The target was a PorT family protein from Chryseobacterium sp. SC28.

Target sequence: MKKIMLVGAIALFGAMNAQTKFGLKAGGNLSSVSNTEDNESKFGFYGGAFANMPLSASFNIQPELIYSGKGVSFDGAGDPRLNLDYISVPVFFQYEATPQFYLEAGPEFSFLISAKTKYDGASVDVKDSINGFDLGIGLGAGYNFTASFGANIRYVAGVTDILKDNEDDAYTNGVLQLGLTYTFQK

Starting minibinder sequence: MSEKYKFFLKTLQRALKFLQERLAEVEKNGDDEEEIKKLEKELKEVEDMLMKFLKYVKEAEKEENN

Modelled complex:
């Protein structure tokens, strides 16, 4: 009995310590806001770091820390648009369908660092009218071309209102992301 | 009112409201003149943008007279 327990403890400890891989990701955002029909997507960027933590042979959990430029553009004279800059913490569960291809889903916790409206060449700060916290739920897929280098596509749908103290229908972020990943190898 | 402009207008209107409230609070305390001038400038910028955009929206909606 003691030998079985010791072997089990050593195997579990080894798996927990040996398998986490760190990496970097960066790419483009196409973002919009729900309930704003006939809006145009706003182009932005995301980038940051991740830790890929295997849970089993085919499943991982991947916390991330990224900058994410979100917002929305509107068709109209003066090029009206809203720029929302976040520091985001995605925490995605990944399923490795093959050694190279994975599907993923999870929450994204976002913290507002800047909010600007732009119209007719002017820019004004509207951070006071925007919630400082945004919760989203995302789905995505990725393909690893090598052990280190891959591509990722993700869509994140916000589930919390962008506007502070809004009593009407919620306005939520929607972001399509496409980018590259680099996973460090020892 | 057009749905596509509602969010943008609401964002500006709420920013205006919050700036007005903060300016009133700072003036009541009768302290930092620099902060008062800063808030007055920010308030005017938001007011100017809101007025310009409302004029645009009003003219865009004239064809919706029924």
């Amino acid at each position: 009995m003691k030998k079985i327990m010791l072997v089990g403890a050593i195997a579990l400890f080894g798996a927990m310590n040996a398998q986490t891989k760190f990496g970097l990701k960066a790419g483009g955002n196409l973002s919009s806001v729900s309930n704003t029909e006939d809006n145009e997507s706003k182009f932005g960027f995301y980038g940051g770091a991740f830790a890929n933590m295997p849970l089993s042979a085919s499943f991982n959990i991947q916390p991330e820390l990224i900058y994410s430029g979100k917002g929305v553009s509107f068709d109209g004279a003066g090029d009206p648009r809203l720029n929302l800059d976040y520091i985001s913490v995605p925490v995605f569960f990944q399923y490795e369908a093959t050694p190279q291809f994975y599907l993923e889903a999870g929450p994204e916790f976002s913290f507002l660092i800047s909010a600007k409206t732009k119209y007719d060449g002017a820019s004004v700060d509207v951070k006071d009218s925007i919630n400082g916290f945004d919760l989203g739920i995302g789905l995505g897929a990725g393909y690893n071309f090598t052990a280190s280098f891959g591509a990722n596509i993700r869509y994140v749908a916000g589930v919390t209102d962008i506007l502070k103290d809004n009593e009407d229908d919620a306005y939520t972020n929607g972001v399509l992301q496409l980018g590259l990943t680099y996973t460090f190898q020892k | 009112m057009s749905e596509k402009y509602k969010f943008f207008l609401k964002t500006l209107q709420r920013a205006l409201k919050f700036l007005q409230e903060r300016l009133a609070e700072v003036e009541k305390n009768g302290d930092d003149e620099e902060e008062i001038k800063k808030l007055e400038k920010e308030l005017k910028e938001v007011e100017d943008m809101l007025m310009k955009f409302l004029k645009y929206v009003k003219e865009a909606e004239k064809e919706e007279n029924n």

All structures and binding outcomes described here were computed, and none has been measured.

The first trial changed the binder's Y to N at position 56, in its second helix. The predicted effect on binding was negligible. The tyrosine had rested against the target's G76 and A77 and hydrogen-bonded to the A77 backbone. Asparagine gave up these contacts and bonded to the target's Y119, while the binder's F8 lost touch with the target's R81. The new bond may have offset the losses. The starting sequence remained the best design so far.

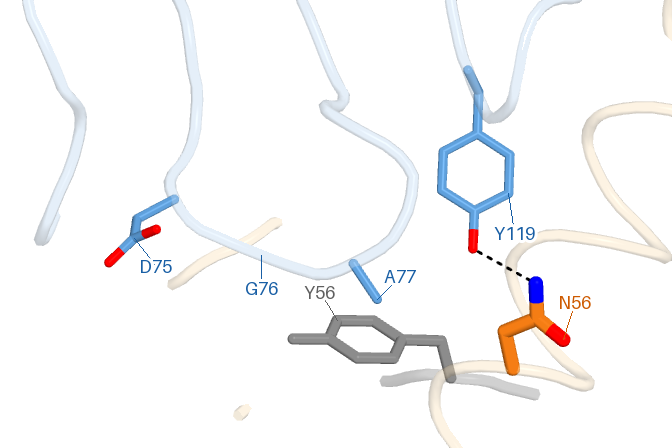
Y to N at position 56, with the old side chain in gray, the new one in orange, and target residues D75, G76, A77 and Y119 in blue. Only one of the repeated predictions is pictured each time, with dashes for its possible hydrogen bonds; the description keeps to bonds found in a majority of the models.

Substituting F to L at position 7, in the binder's first helix, was predicted to favor binding. Phenylalanine had occupied a largely hydrophobic patch formed by the target's V33, T36, V72, F74, L82, L163 and Y171. Leucine kept all of these partners except V72. Elsewhere, the backbone of the binder's A15 gained a hydrogen bond to the target's S129, although F8 lost its contact with the target's R81. The smaller, more flexible side chain may have let the helix settle more comfortably. L7 was carried forward.

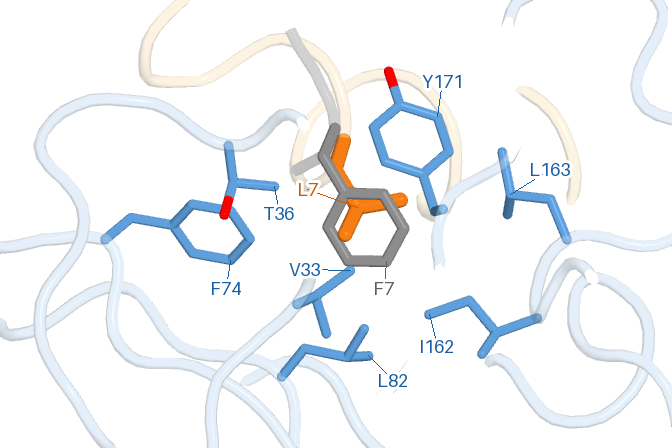
F to L at position 7, among target residues V33, T36, F74, L82, L163 and Y171.

With K to H at position 4, in the loop before the first helix, modelled binding moved neither up nor down. In the best design so far, the lysine lay against the target's D75 and hydrogen-bonded to its backbone. Histidine bonded to the backbones of the target's E37, F74 and D75 and touched D38, N39 and F74. This wider network brought no evident advantage, and K4 stayed.

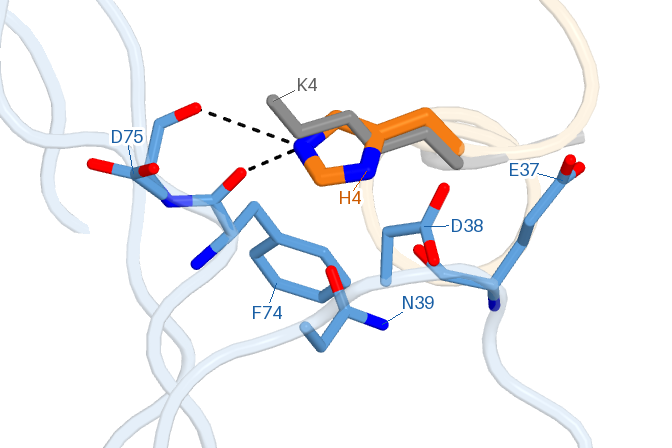
K to H at position 4, near target residues E37, D38, N39, F74 and D75.

The next trial, L to Y at position 7, had a strongly unfavorable predicted effect. Leucine had nestled among the target's V33, T36, F74, L82, L163 and Y171, but with tyrosine the binder could not be placed reliably. Since phenylalanine had been accommodated, the ring alone was unlikely to be responsible. The added hydroxyl may have been too bulky or too polar for the patch. L7 was retained.

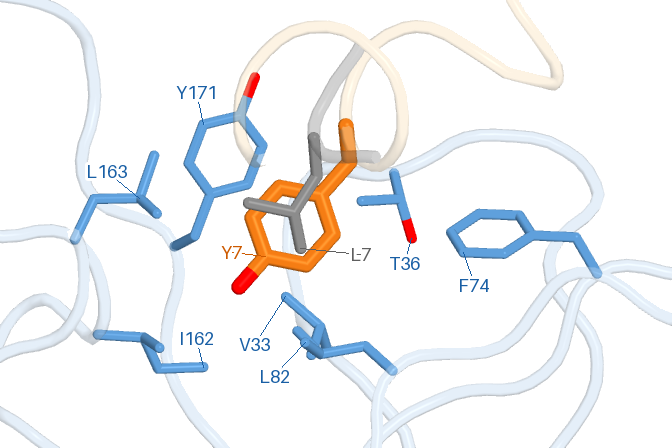
L to Y at position 7, with target residues V33, T36, F74, L82, L163 and Y171.

Substituting Y to I at position 56 disfavored binding in the model. The contact with the target's A77 and the hydrogen bond to its backbone gave way to packing against the target's Y119. The binder's Y5 also lost its bond to the target's D75 backbone. Unlike asparagine, isoleucine could offer no replacement side-chain hydrogen bond, which may explain why it fared less well. The substitution was dropped.

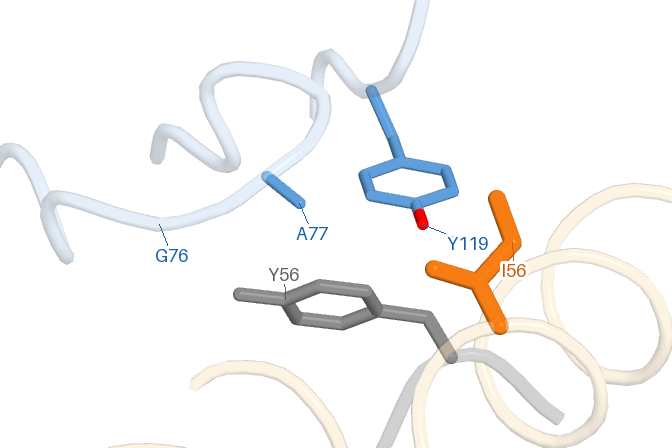
Y to I at position 56, near target residues G76, A77 and Y119.

After Y to N at position 5, in the binder's opening loop, predicted binding moved downward. Tyrosine had packed against the target's F74 and hydrogen-bonded to the D75 backbone, whereas asparagine found no lasting partner. The binder's L7 also lost the target's T36 and F74, and its K10 lost a bond to the target's N166. New contacts from the binder's E3 and K4, to the target's Y171 and F74 respectively, apparently did not compensate. Y5 was kept.

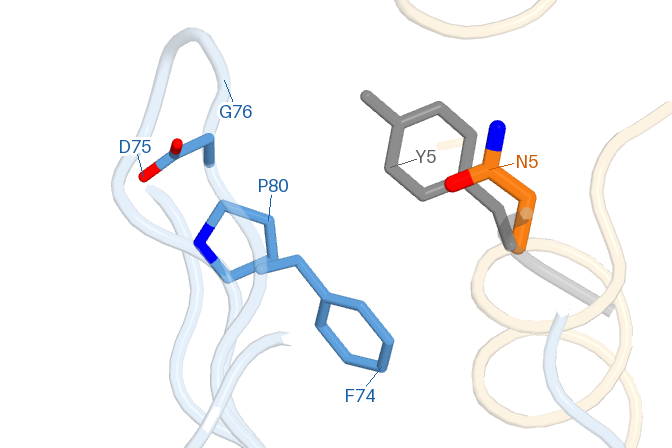
Y to N at position 5, beside target residues F74, D75, G76 and P80.

The computed effect of K to H at position 52, in the second helix, was essentially nil. Lysine had lain against the target's Y119 and D120 and formed a salt bridge with the latter. Histidine kept only Y119. Meanwhile the binder's F8 exchanged the target's Y119 for R81, and its Y56 reached the target's G76. The salt bridge seemed dispensable, as ion pairs exposed to water often are, but with no gain K52 stayed.

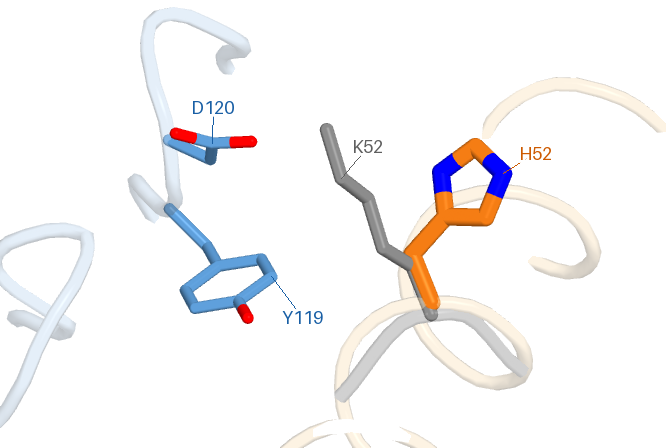
K to H at position 52, beside target residues Y119 and D120.

Substituting M to S at position 49, also in the second helix, was predicted to weaken binding. Methionine had stretched across the target's strand residues T117, K118, Y119, A122, S123 and V124, while serine only grazed V124. Neighboring contacts rearranged, with the binder's V46 losing the target's V124 and its L12 picking it up. A short polar side chain probably left bare a surface that the long nonpolar one had covered. M49 was retained.

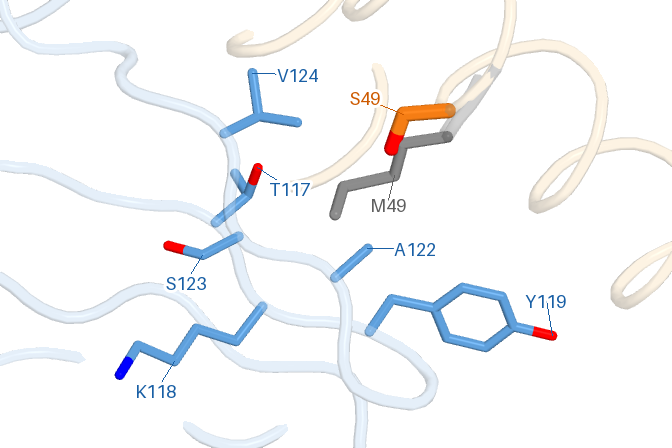
M to S at position 49, facing target residues T117, K118, Y119, A122, S123 and V124.

With Y to F at position 56, modelled binding held roughly level. Removing the hydroxyl eliminated the hydrogen bond to the target's A77 backbone, but the ring still rested on A77. The binder's F8 again traded the target's Y119 for R81. Together with the asparagine and isoleucine trials, this suggested that either a ring against A77 or a polar bond to Y119 could serve here. Y56 stayed.

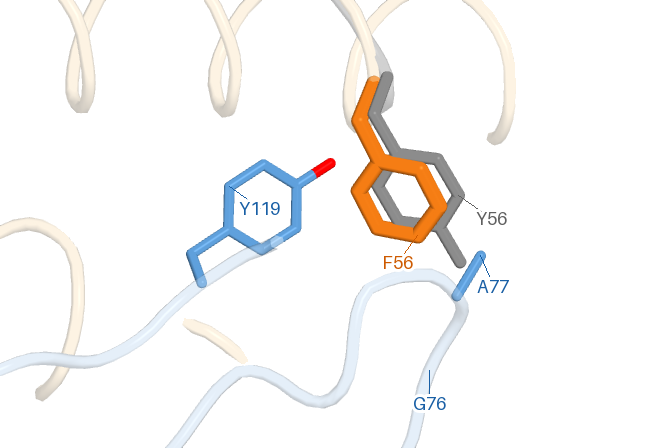
Y to F at position 56, near target residues G76, A77 and Y119.

The predicted effect of Y to S at position 5 was unfavorable. Serine only brushed the target's F74 and did not reproduce tyrosine's bond to the D75 backbone. The binder's K4 shifted from the target's D75 backbone toward V72 and S73, and its E3 bonded to the target's Y171. As with asparagine, L7 lost the target's T36 and F74, suggesting that the tyrosine helped seat its neighbor as well as making contacts of its own. The substitution was discarded.

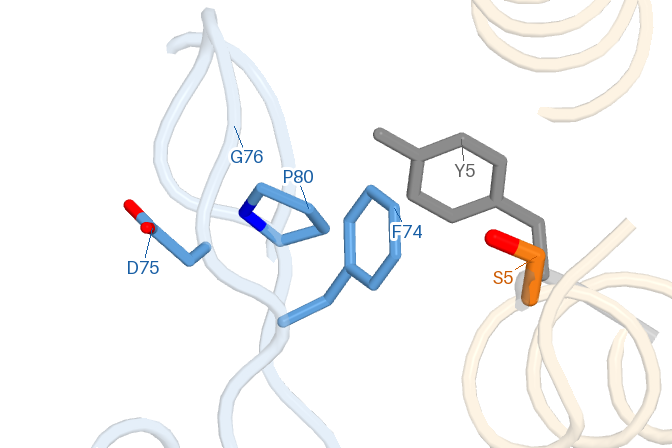
Y to S at position 5, beside target residues F74, D75, G76 and P80.

Substituting A to Q at position 15, in the first helix, favored binding in the model. Alanine had touched the target's V126 and bonded to S129 through its own backbone. Glutamine preserved these contacts, packed against the target's D128, and hydrogen-bonded to both the backbones and side chains of D128 and S129. The binder's F8 also regained the target's R81. A long amide, able to donate and accept hydrogen bonds, appeared well matched to this short polar helix of the target. Q15 was carried forward alongside L7.

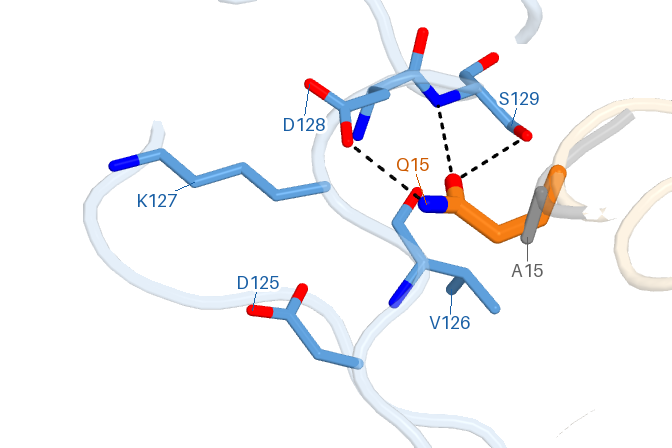
A to Q at position 15, against target residues V126, D128 and S129.

After E to D at position 45, in the second helix, predicted binding moved neither up nor down. Both glutamate and the shorter aspartate made only glancing contact with the target's V124. With the charge preserved and little packing at stake, there was probably little to change. E45 remained.

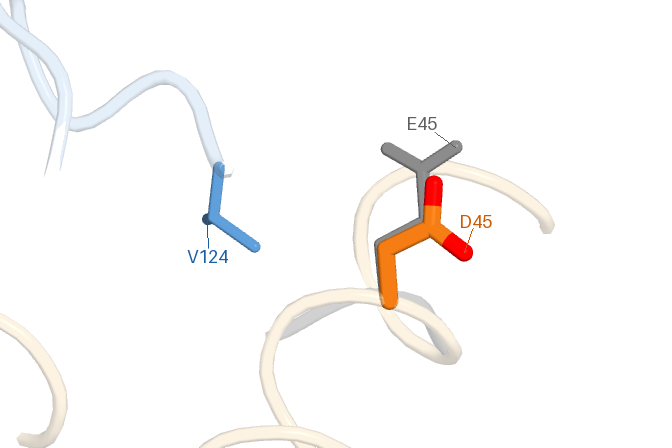
E to D at position 45, near target residue V124.

The computed effect of L to R at position 7 was severely unfavorable. Leucine's fit against the target's V33, T36, F74, L82, L163 and Y171 gave way to a complex with no dependable arrangement, so no new contacts could be assigned. Burying a charged group in this mostly nonpolar site would be expected to be costly. Like tyrosine, arginine was longer and more polar than either residue that had been accommodated. L7 was kept.

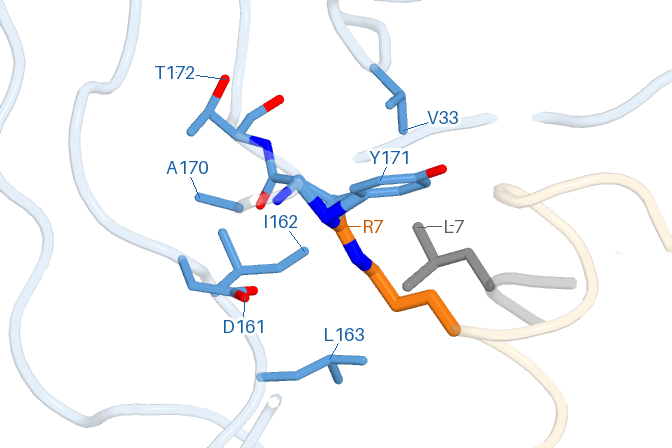
L to R at position 7, with target residues including V33, I162, L163 and Y171.

Substituting E to H at position 42, in the second helix, was predicted to strengthen binding. Glutamate had made no consistent contact with the target. Histidine packed against the target's D125 and hydrogen-bonded to its backbone, extending the interface along that strand. Removing a negative charge near the aspartate may also have helped, though the trial did not separate these effects. H42 joined L7 and Q15 in the best design so far.

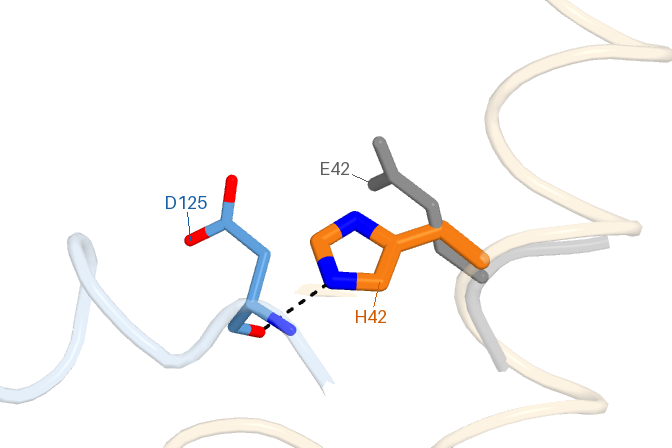
E to H at position 42, beside target residue D125.

With E to R at position 47, in the same helix, modelled binding stayed about where it was. Neither side chain engaged the target steadily, which probably explained why even a charge reversal mattered so little. The substitution was not adopted.

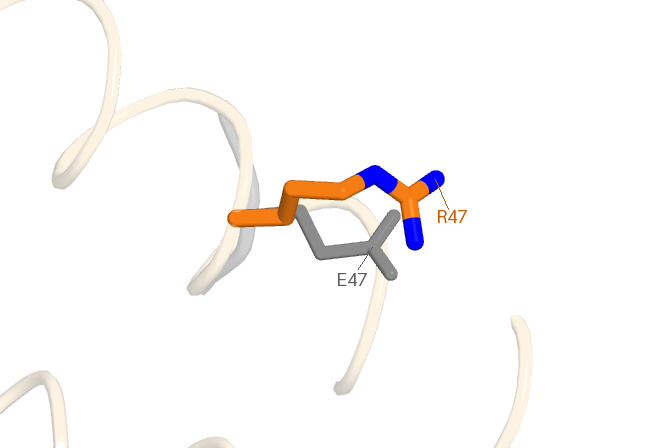
E to R at position 47, with no target residue close enough to be drawn.

The predicted effect of F to Y at position 18, in the first helix, was neutral. Both rings rested against the target's D128, and the added hydroxyl formed no new bond to the target. The same group that had been so disruptive at position 7 was tolerated here, perhaps because it could remain in water. F18 stayed.

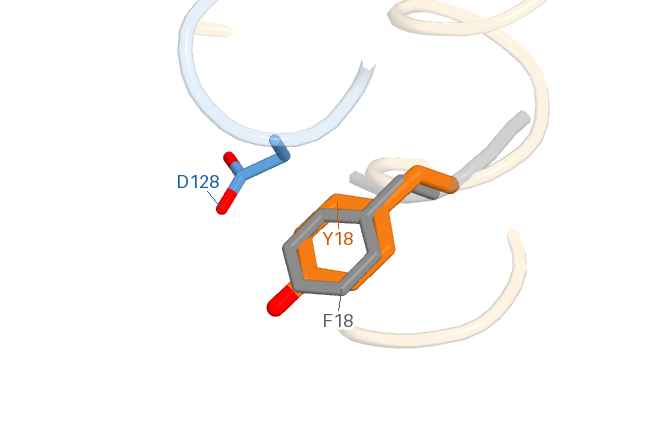
F to Y at position 18, beside target residue D128.

Substituting K to R at position 4 had little influence on computed binding. In the best design so far, lysine touched the target's D75, bonded to its backbone and formed a salt bridge with it. Arginine instead lay against the target's D38. As with histidine, a different set of contacts served about equally well, suggesting that this loop position depended on no particular partner. K4 was retained.

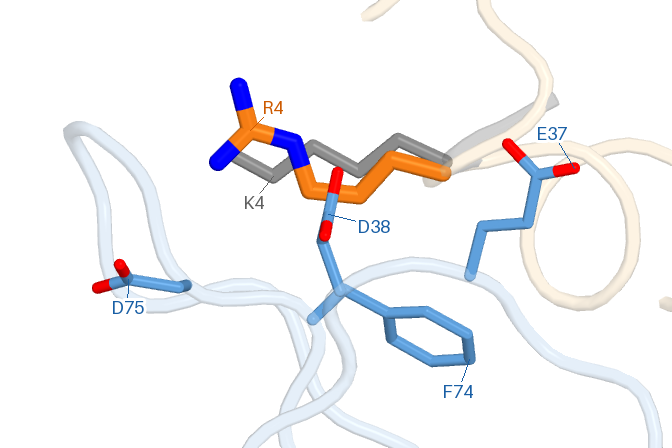
K to R at position 4, near target residues E37, D38, F74 and D75.

The best design overall combined F to L at position 7, A to Q at position 15 and E to H at position 42. It was predicted to bind far better than the starting design, and its interface was modelled with confidence.

Final sequence: MSEKYKLFLKTLQRQLKFLQERLAEVEKNGDDEEEIKKLEKHLKEVEDMLMKFLKYVKEAEKEENN

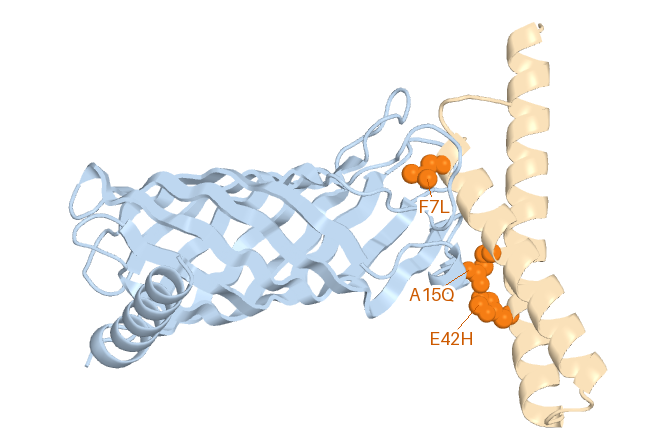
The whole final complex, with the target in pale blue, the binder in pale orange, and the side chains that differ from the start as orange spheres.

For this target, the predictions favored a binder with firm nonpolar packing and well-placed hydrogen bonds around it. Position 7 called for a compact hydrophobic side chain against the target's V33, T36, F74, L163 and Y171, with leucine preferred over phenylalanine. Position 5 favored tyrosine against the target's F74 and D75, and position 49 a long nonpolar residue such as methionine across the strands from T117 to V124. The polar gains came from glutamine at position 15, facing the target's D128 and S129, and histidine at position 42, facing D125. The binder's F8, K10, T11, L12, R14, V46 and F53 also contributed contacts, but were never varied.

The substitutions tried at positions 4, 18, 45, 47 and 52 made little predicted difference, and position 56 accepted tyrosine, phenylalanine or asparagine. The predictions argued against isoleucine at position 56, against small polar residues at positions 5 and 49, and most strongly against long polar or charged side chains at position 7.